# Editing an antibody against a CheW-like domain

An aspartate in a target loop meets three consecutive residues of the starting antibody, through both its side chain and its backbone. The target is a CheW-like domain-containing protein from Cyanophyceae, and the binder is an Fv made of VH and VL.

Target sequence: MLLTENDASLPALDPSILSQDPLGLSPLPKDNRKRFLRFVLSKDYQALLSLSYVVEAMQLPSSDILPIPDMASCIMGVCVWKGETLWVVDFNHLVGYESLYQRSQLVETLNVVVVQDNGQTLGLVVEQISDIDLFDEEEVIQSSGLCSPGLEPFISGHLPQRNSVVIKTSSIFSAPQLHAYR

Starting Fv: VH: QVQLQESGPGLVKPSETLSLTCTVSGGSLRPALLSWIRQPPGKGLEWIGYIFGREPERYNPSLKSRVTISVDTAKNQFSLNLNSVTAADTAVYYCARRALSSTFGTIHYFGENVWGQGTPVTVSS VL: DIVMTQSPLSLPVTPGEPASMSCRSSQSLVRYNGLNMLDWYLQKPGQSPQLLIYLASKRASGVSDRFSGSGSGTNFTLKISRVEAEDVGVYYCMQRLRFPLTFGPGTKVDIK

Backbone model:
Amino acid sequence: MLLTENDASLPALDPSILSQDPLGLSPLPKDNRKRFLRFVLSKDYQALLSLSYVVEAMQLPSSDILPIPDMASCIMGVCVWKGETLWVVDFNHLVGYESLYQRSQLVETLNVVVVQDNGQTLGLVVEQISDIDLFDEEEVIQSSGLCSPGLEPFISGHLPQRNSVVIKTSSIFSAPQLHAYR
Amino acid sequence: QVQLQESGPGLVKPSETLSLTCTVSGGSLRPALLSWIRQPPGKGLEWIGYIFGREPERYNPSLKSRVTISVDTAKNQFSLNLNSVTAADTAVYYCARRALSSTFGTIHYFGENVWGQGTPVTVSS
Amino acid sequence: DIVMTQSPLSLPVTPGEPASMSCRSSQSLVRYNGLNMLDWYLQKPGQSPQLLIYLASKRASGVSDRFSGSGSGTNFTLKISRVEAEDVGVYYCMQRLRFPLTFGPGTKVDIK
């Protein structure tokens, strides 16, 4: 009869550590797993964004975004974040997918992921924030031609077992579609 | 609450520089879209330009070679300089501010569009 | 430049009755994401302009619900459900899709 993990009587300790080495005599296994924010990208895929780039996730009324003239269509406009201006990008549109606006013109509240890289900050509008995933980056497979040409420049790989693509955050900040306003 | 006051000379000689200042009171200068608009006598409104955060200024192409908008955050002011004026630059000049809000529970991004009283400027010898 | 036109240029009104005015643009003011980049302003006699409607249909803070905006693309309408004496002035539409930002010529609303 197999013992279950619920036999742990030490709620302050990780039960998996106790079940693997109940006497605590060996070094803890190295944990190479990293945390990723999971959000909806399309009907067929979810996206994963490394939490190392995420400052926060928030809901933003669409009325709080001021559209700016002559910006690329993926630039929704600006809002205020922590007393400063924050550029807000329609992530699905940026990567060539159907955005929330194209399916519903009455969206009142937006899910925004605030990302930062090398001192630059952007708000990314996403359809729906799902969860925090924990996985080792070595699980990511490299394959080309498995997604649309618009998305391909923005991914670092795939996790087929999670039906997900892993976003290359630096590619967002360097995207040619954003440079026209800078 | 938030009030804007234009100041500057009411009379400017042709070929000189028109300099106007807008003082913001009852609120911070930023984060906001800060604009200048003018209205020639008996005519409609003409957008001159705006400044917004750290972004490059935007100007009406018809004025771009002659106009500068600048911000002085220490004085809570923003300014208009229009070089080489002619009689065609005679107008009432307005400053305007559209505030941005950083929090839910305030939906005033577009409802806090505040204009100054306007200051008449005549270009005459 | 996007040319804005308004009709009528002069609109005599009777207090208590509805009023309507229109604004047209030389090109569509719709962004790909469905926003209509059009604002309405009222300039009362001797005053500076004030924002009434933004994004074609949204009322600015403090604006009476007697005012409503509608329309899409190149054709827009501002309606006053019940005109009051204080509604007198010139109503301007303005596009904010492309630089330079441009205003219509105005609709002057006056009491009959």

Numbering is sequential along each chain. Binder residues are marked VH or VL, and all others belong to the target. The aspartate is D70, and the site also includes the loop from I65 to P69 and the strand residues V78, V80, T85 and W87.

Every structure here is predicted, and every outcome comes from comparing computed interface scores, not from measurement. Each design is compared with the parent, the best design so far.

## VH Y to E at position 50

What does a glutamate do here in CDR-H2?

The design underperforms in silico and is dropped. VH Y50 only grazes I68 and P69, yet with glutamate no reliable complex emerges. A charge beside these nonpolar residues may be costly to shield from water.

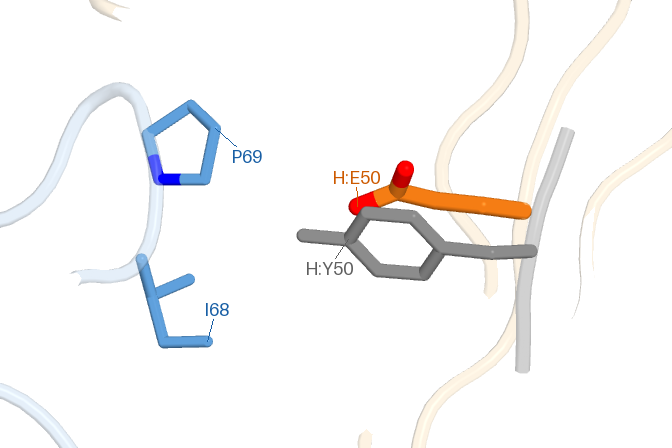
VH Y to E at position 50 near I68 and P69, with the old side chain gray, the new one orange and target residues blue. The close-ups each come from a single predicted structure, whose polar contacts are dashed; the description keeps to bonds found in a majority of the models.

## VH F to L at position 104 and VL Y to N at position 32

What happens when aromatic rings leave both CDR-H3 and CDR-L1?

Binding is predicted to diminish sharply. VH F104 has no lasting target contact, whereas VL Y32 rests against S73, H93 and Q102 and hydrogen-bonds to H93. The variant's placement is uncertain. Losing the tyrosine is the likelier cause, though the edits are not separated.

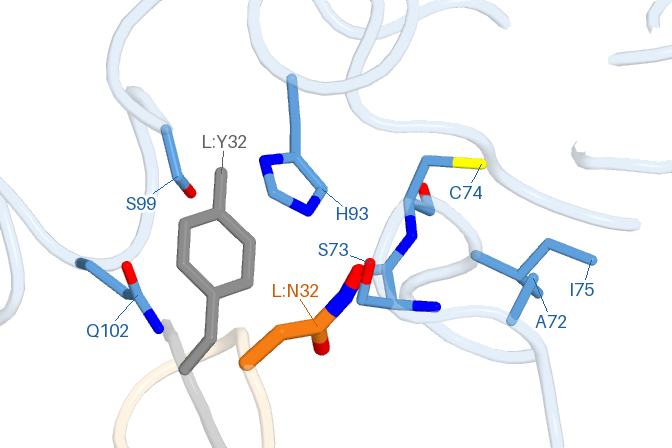
VL Y to N at position 32, with S73, H93 and Q102.

## VH L to Y at position 100 and S to G at position 101

How does CDR-H3 fare with one residue enlarged and the next reduced?

This design outperforms the parent in silico and replaces it. VH L100 lies against L66 and V80. Tyrosine keeps both, adds V78, C79 and T85, and hydrogen-bonds to T85, so its ring and hydroxyl seem suited to a greasy patch with a polar edge.

VH S101 merely brushes V80, while glycine makes a backbone-to-backbone hydrogen bond with D64, perhaps through added flexibility. Elsewhere, VH F110 gains I65, VL R96 bonds to the P67 backbone, and VH F52 loses T85. Neither edit can take sole credit.

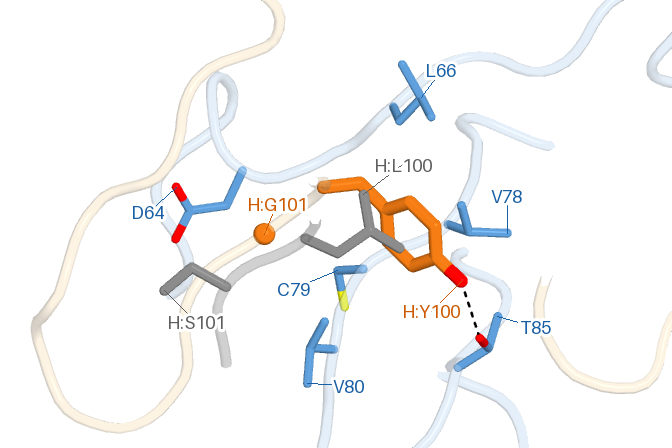
VH L to Y at position 100 and S to G at position 101, with D64, L66, V78, V80 and T85.

## VH P to N at position 31

How does CDR-H1 respond to asparagine in place of proline?

The result is far inferior by the score. VH P31 sits against V80, and the variant cannot be placed with confidence. Proline may help shape the loop in this parent, but the contacts do not settle the cause.

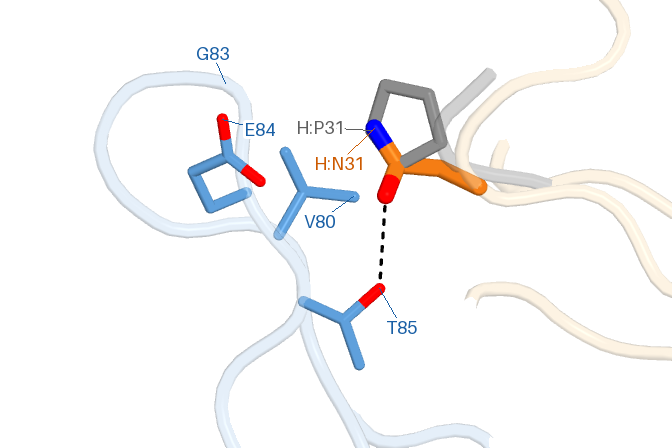
VH P to N at position 31, with V80, G83, E84 and T85.

## VH R to K at position 30 and F to N at position 110

What follows from a conservative swap in CDR-H1 and a polar one in CDR-H3?

The design is about level in silico, so the parent stays. Neither residue at VH position 30 touches the target consistently. VH F110 covers I65, L66 and P67, while asparagine only skims these and S63. VH Y109 gains contact with D64, but VH R54 loses its salt bridge to E84 and VL R96 its bond to P67. Gains and losses may cancel.

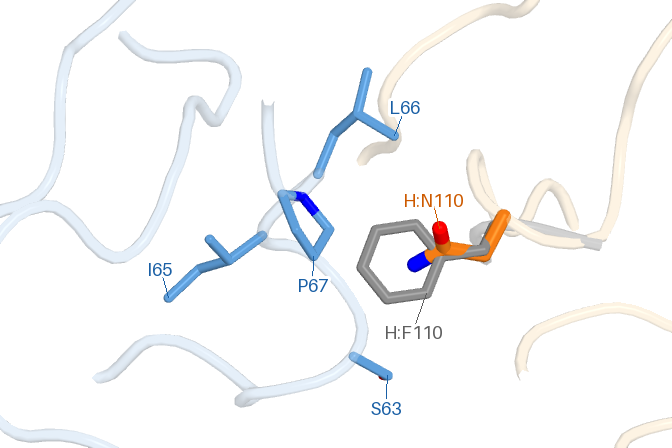
VH F to N at position 110, with S63, I65, L66 and P67.

## VH L to K at position 33 and VL F to V at position 99

What comes of a charge in CDR-H1 and a smaller side chain in CDR-L3?

The pair underperforms badly in silico. VH L33 contacts L66, and VL F99 lies against P69 and D70 while its backbone bonds to D70. No dependable binding mode remains. Lysine may suit the nonpolar L66 poorly, and valine offers less surface than a ring, so either could be responsible.

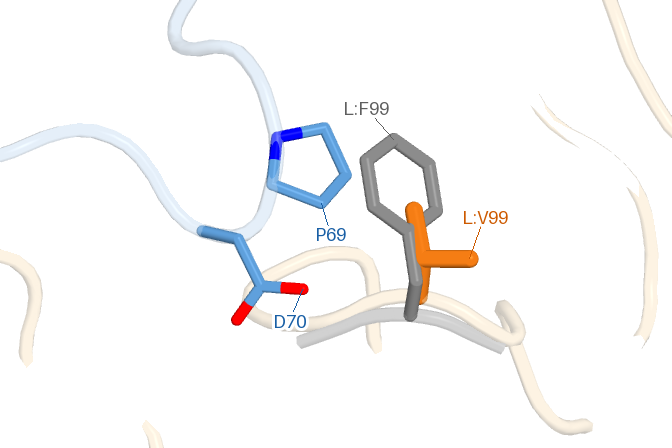
VL F to V at position 99, overlaid on the parent's pose, with P69 and D70.

## VL F to M at position 99 and L to Y at position 101

What if the aromatic ring sits two places further along CDR-L3?

A large drop in binding is predicted. VL F99 and VL L101 both press on P69 in the parent, and the variant has no convincing placement. Methionine may lack the flat face that suits proline, or tyrosine may crowd the loop.

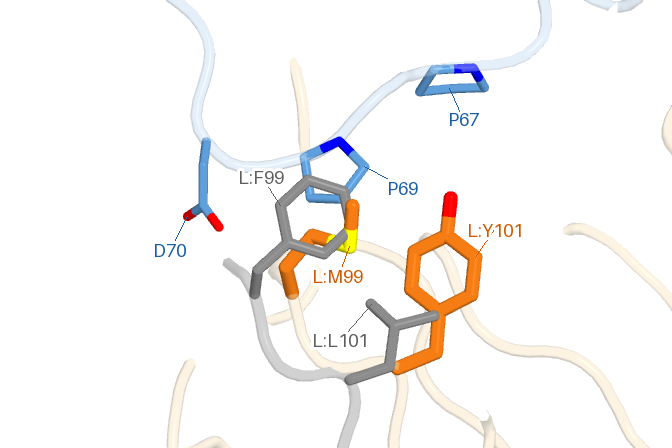
VL F to M at position 99 and L to Y at position 101, with P67, P69 and D70.

## VL R to Q at position 98

How does a neutral side chain compare here in CDR-L3?

By the score, it is greatly inferior. VL R98 lies against D70 and forms a salt bridge with it. Glutamine cannot pair charges, and the modelled complex becomes unreliable. This lone edit suggests that the salt bridge is an anchor.

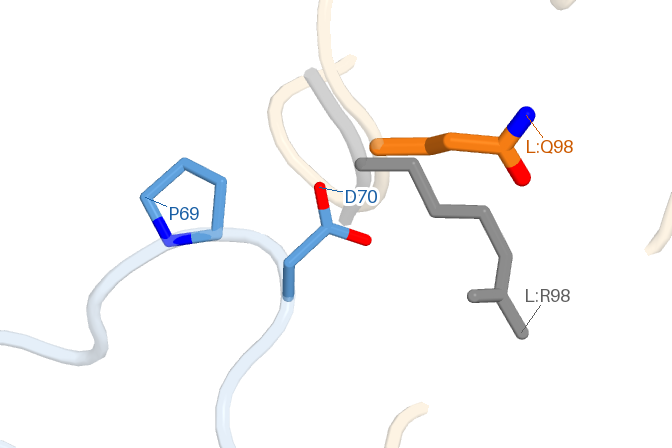
VL R to Q at position 98, overlaid on the parent's pose, with P69 and D70.

## VH I to Y at position 107 and VL L to N at position 97

What happens when both third CDRs give up an aliphatic residue?

The design heavily underperforms the parent in silico. VH I107 has no regular target partner, and VL L97 bonds to D70 backbone to backbone. Asparagine could make that bond too, so the contacts leave the variant's uncertain placement unexplained.

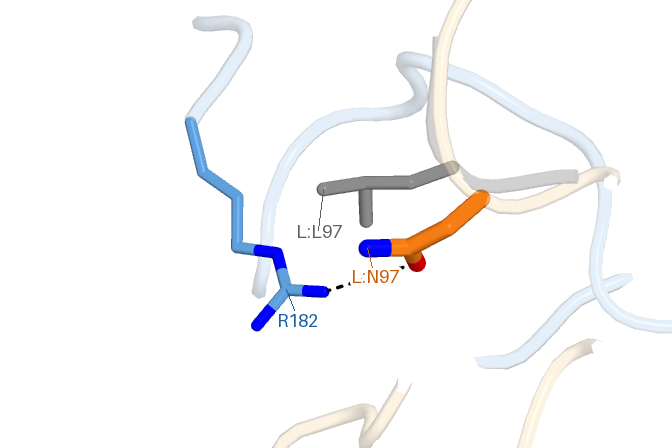
VL L to N at position 97, with R182.

## VH S to E at position 102 and I to N at position 107

How does CDR-H3 take to an acid and an amide?

The edits are predicted to diminish binding greatly, and no trustworthy complex forms. In the parent, VH S102 hydrogen-bonds to D64, which a glutamate could repel. However, both designs that replace VH I107 fare poorly, so that residue may matter to the loop's shape.

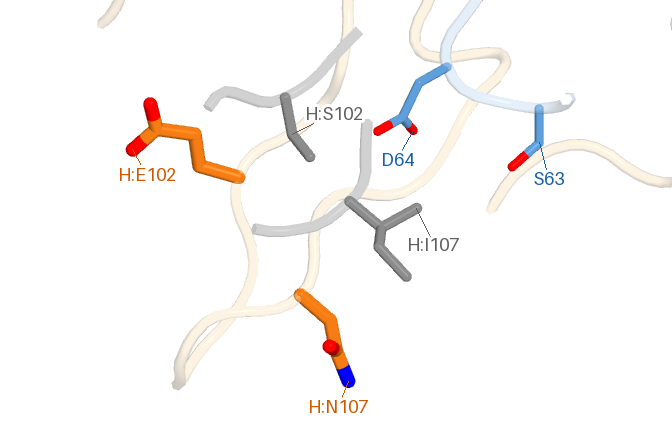
VH S to E at position 102 and I to N at position 107, overlaid on the parent's pose, with S63 and D64.

## VH F to N at position 110

What does this CDR-H3 edit do alone?

It is superior by the score and is carried forward. Phenylalanine rests on I65, L66 and P67, while asparagine keeps L66 and hydrogen-bonds to the I65 backbone. An amide can satisfy exposed backbone groups as a phenyl ring cannot. The earlier tie therefore suggests that lysine at VH position 30 offsets the gain.

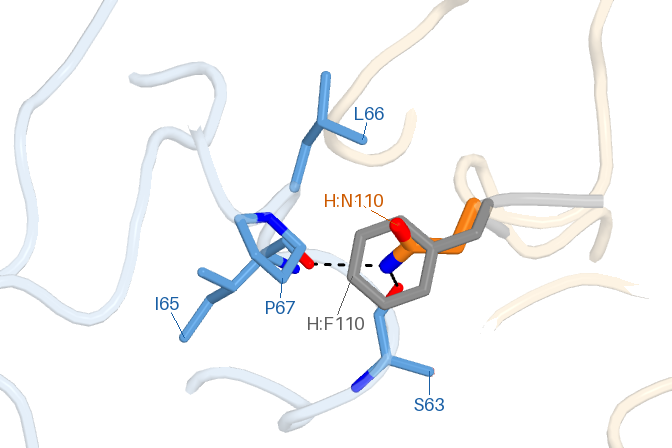
VH F to N at position 110, with S63, I65, L66 and P67.

## VL L to P at position 55 and R to Y at position 96

What results from proline in CDR-L2 and tyrosine in CDR-L3?

In silico, the design underperforms by a wide margin and has no settled position on the target. VL L55 makes no sustained contact, and VL R96 only brushes L66, P67 and P69. These contacts explain little, though proline might distort its loop or tyrosine crowd the interface.

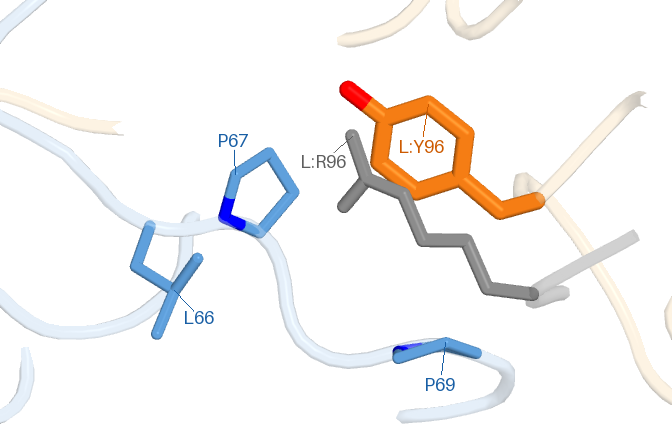
VL R to Y at position 96, with L66, P67 and P69.

## VH H to Y at position 108

How does one ring compare with another in CDR-H3?

Tyrosine is far inferior by the score. VH H108 nestles against S63 and hydrogen-bonds to it, whereas the variant's binding mode is unresolved. The longer side chain probably cannot put its polar group in the same place.

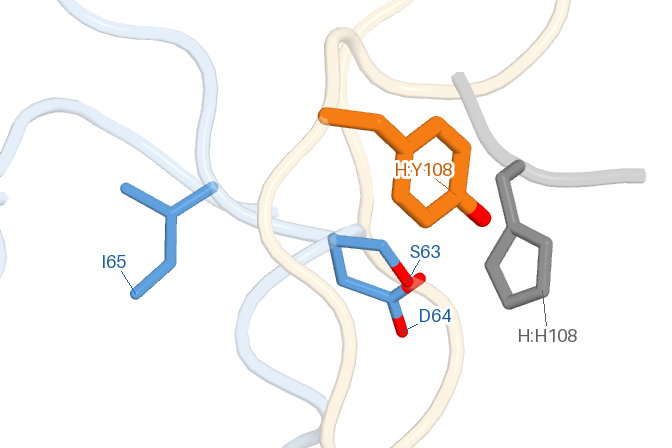
VH H to Y at position 108, overlaid on the parent's pose, with S63, D64 and I65.

## VH G to A at position 53

What does one added methyl group do in CDR-H2?

It is predicted to diminish binding, so glycine stays. Alanine turns a glancing contact with T85 into a firm one, but VH N110 loses L66. The methyl may nudge the antibody out of position, so a local gain need not help overall.

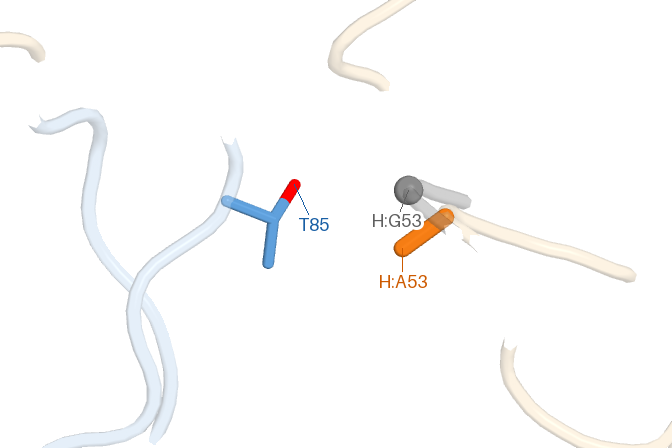
VH G to A at position 53, with T85.

## VH P to N at position 31 and Y to I at position 50

How do asparagine in CDR-H1 and isoleucine in CDR-H2 work together?

They are predicted to boost binding, and the design becomes the parent. VH P31 now touches V80 and E84, and asparagine keeps only V80. VH I50 gives up tyrosine's faint contact with I68 and P69. The gains lie elsewhere: VH L33 reaches I68, VH R58 forms a salt bridge with D70, and VL R31 bonds to the A72 backbone.

A smaller, still nonpolar residue at VH position 50 may let the target settle closer. The asparagine fares poorly in the earlier parent, so its effect seems to depend on VH I50, VH N110 or both.

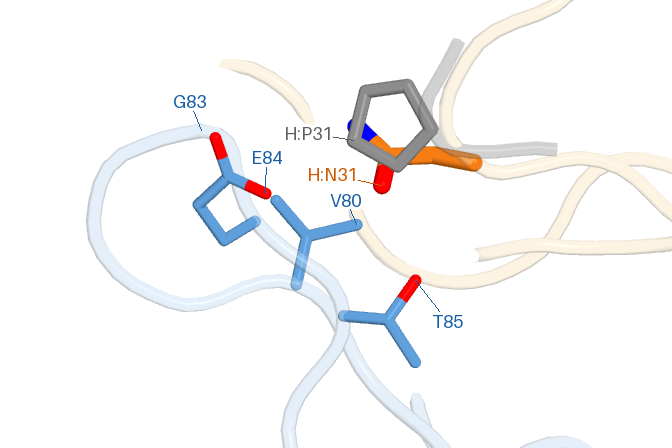
VH P to N at position 31, with V80, G83, E84 and T85.

## VL R to K at position 31 and Y to F at position 32

What do two conservative swaps do to CDR-L1?

The design is inferior by the score and is not kept. VL R31 hydrogen-bonds to the backbones of A72, S73 and I75, while lysine only grazes I68, M71 and I75. VL Y32 touches S73, D90, H93 and Q102 and bonds to D90, while phenylalanine retains just S73. VH Y109 gains contact with D64. The lost guanidinium and hydroxyl could each contribute.

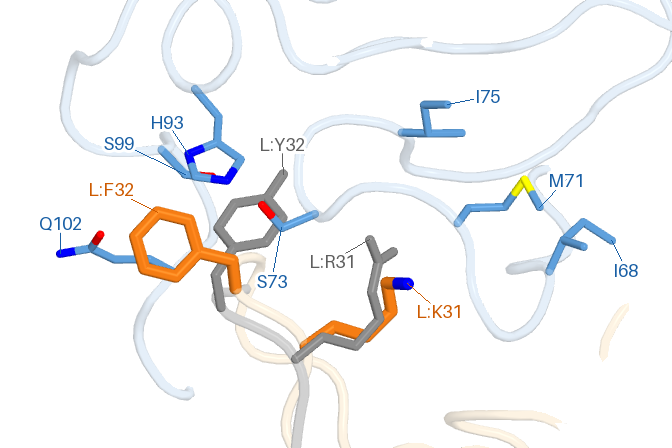
VL R to K at position 31 and Y to F at position 32, with I68, M71, S73, I75, H93 and Q102.

## The best design

The best design carries VH N31, I50, Y100, G101 and N110, with VL unchanged. It far outperforms the starting Fv in silico, and its interface is predicted with confidence.

Its sequence: VH: QVQLQESGPGLVKPSETLSLTCTVSGGSLRNALLSWIRQPPGKGLEWIGIIFGREPERYNPSLKSRVTISVDTAKNQFSLNLNSVTAADTAVYYCARRAYGSTFGTIHYNGENVWGQGTPVTVSS VL: DIVMTQSPLSLPVTPGEPASMSCRSSQSLVRYNGLNMLDWYLQKPGQSPQLLIYLASKRASGVSDRFSGSGSGTNFTLKISRVEAEDVGVYYCMQRLRFPLTFGPGTKVDIK

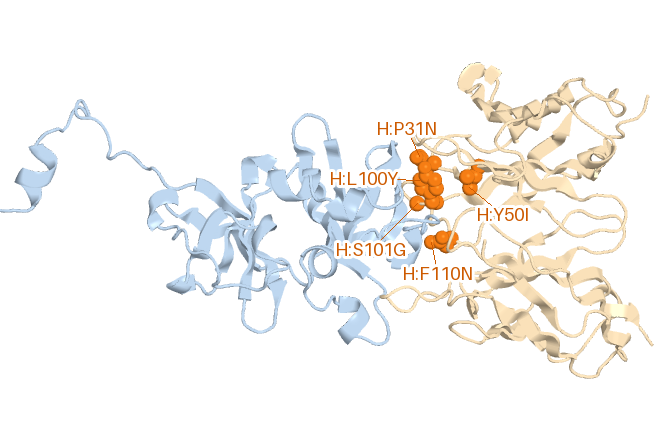
The whole complex, with the target pale blue, the binder pale orange and side chains that differ from the start as orange spheres.

## What this target wants

The predictions favor positive charge around D70, from VL R98 and VH R58, with nonpolar VL F99 and L101 against P69. The patch of L66, V78 and V80 suits VH Y100, whose hydroxyl reaches T85, while VH L33 covers L66 and I68. The stretch from S63 to I65 favors compact hydrogen-bonding partners: VH G101, S102, H108 and N110. In CDR-L1, the predictions favor VL R31 for the target's backbone and VL Y32 for the area around D90 and H93.

Single edits argue against neutralizing VL R98, enlarging VH G53 or H108, and placing an acid at VH position 50. Paired edits more tentatively warn against an acid near D64, a charge beside L66, and replacing VL Y32 or F99.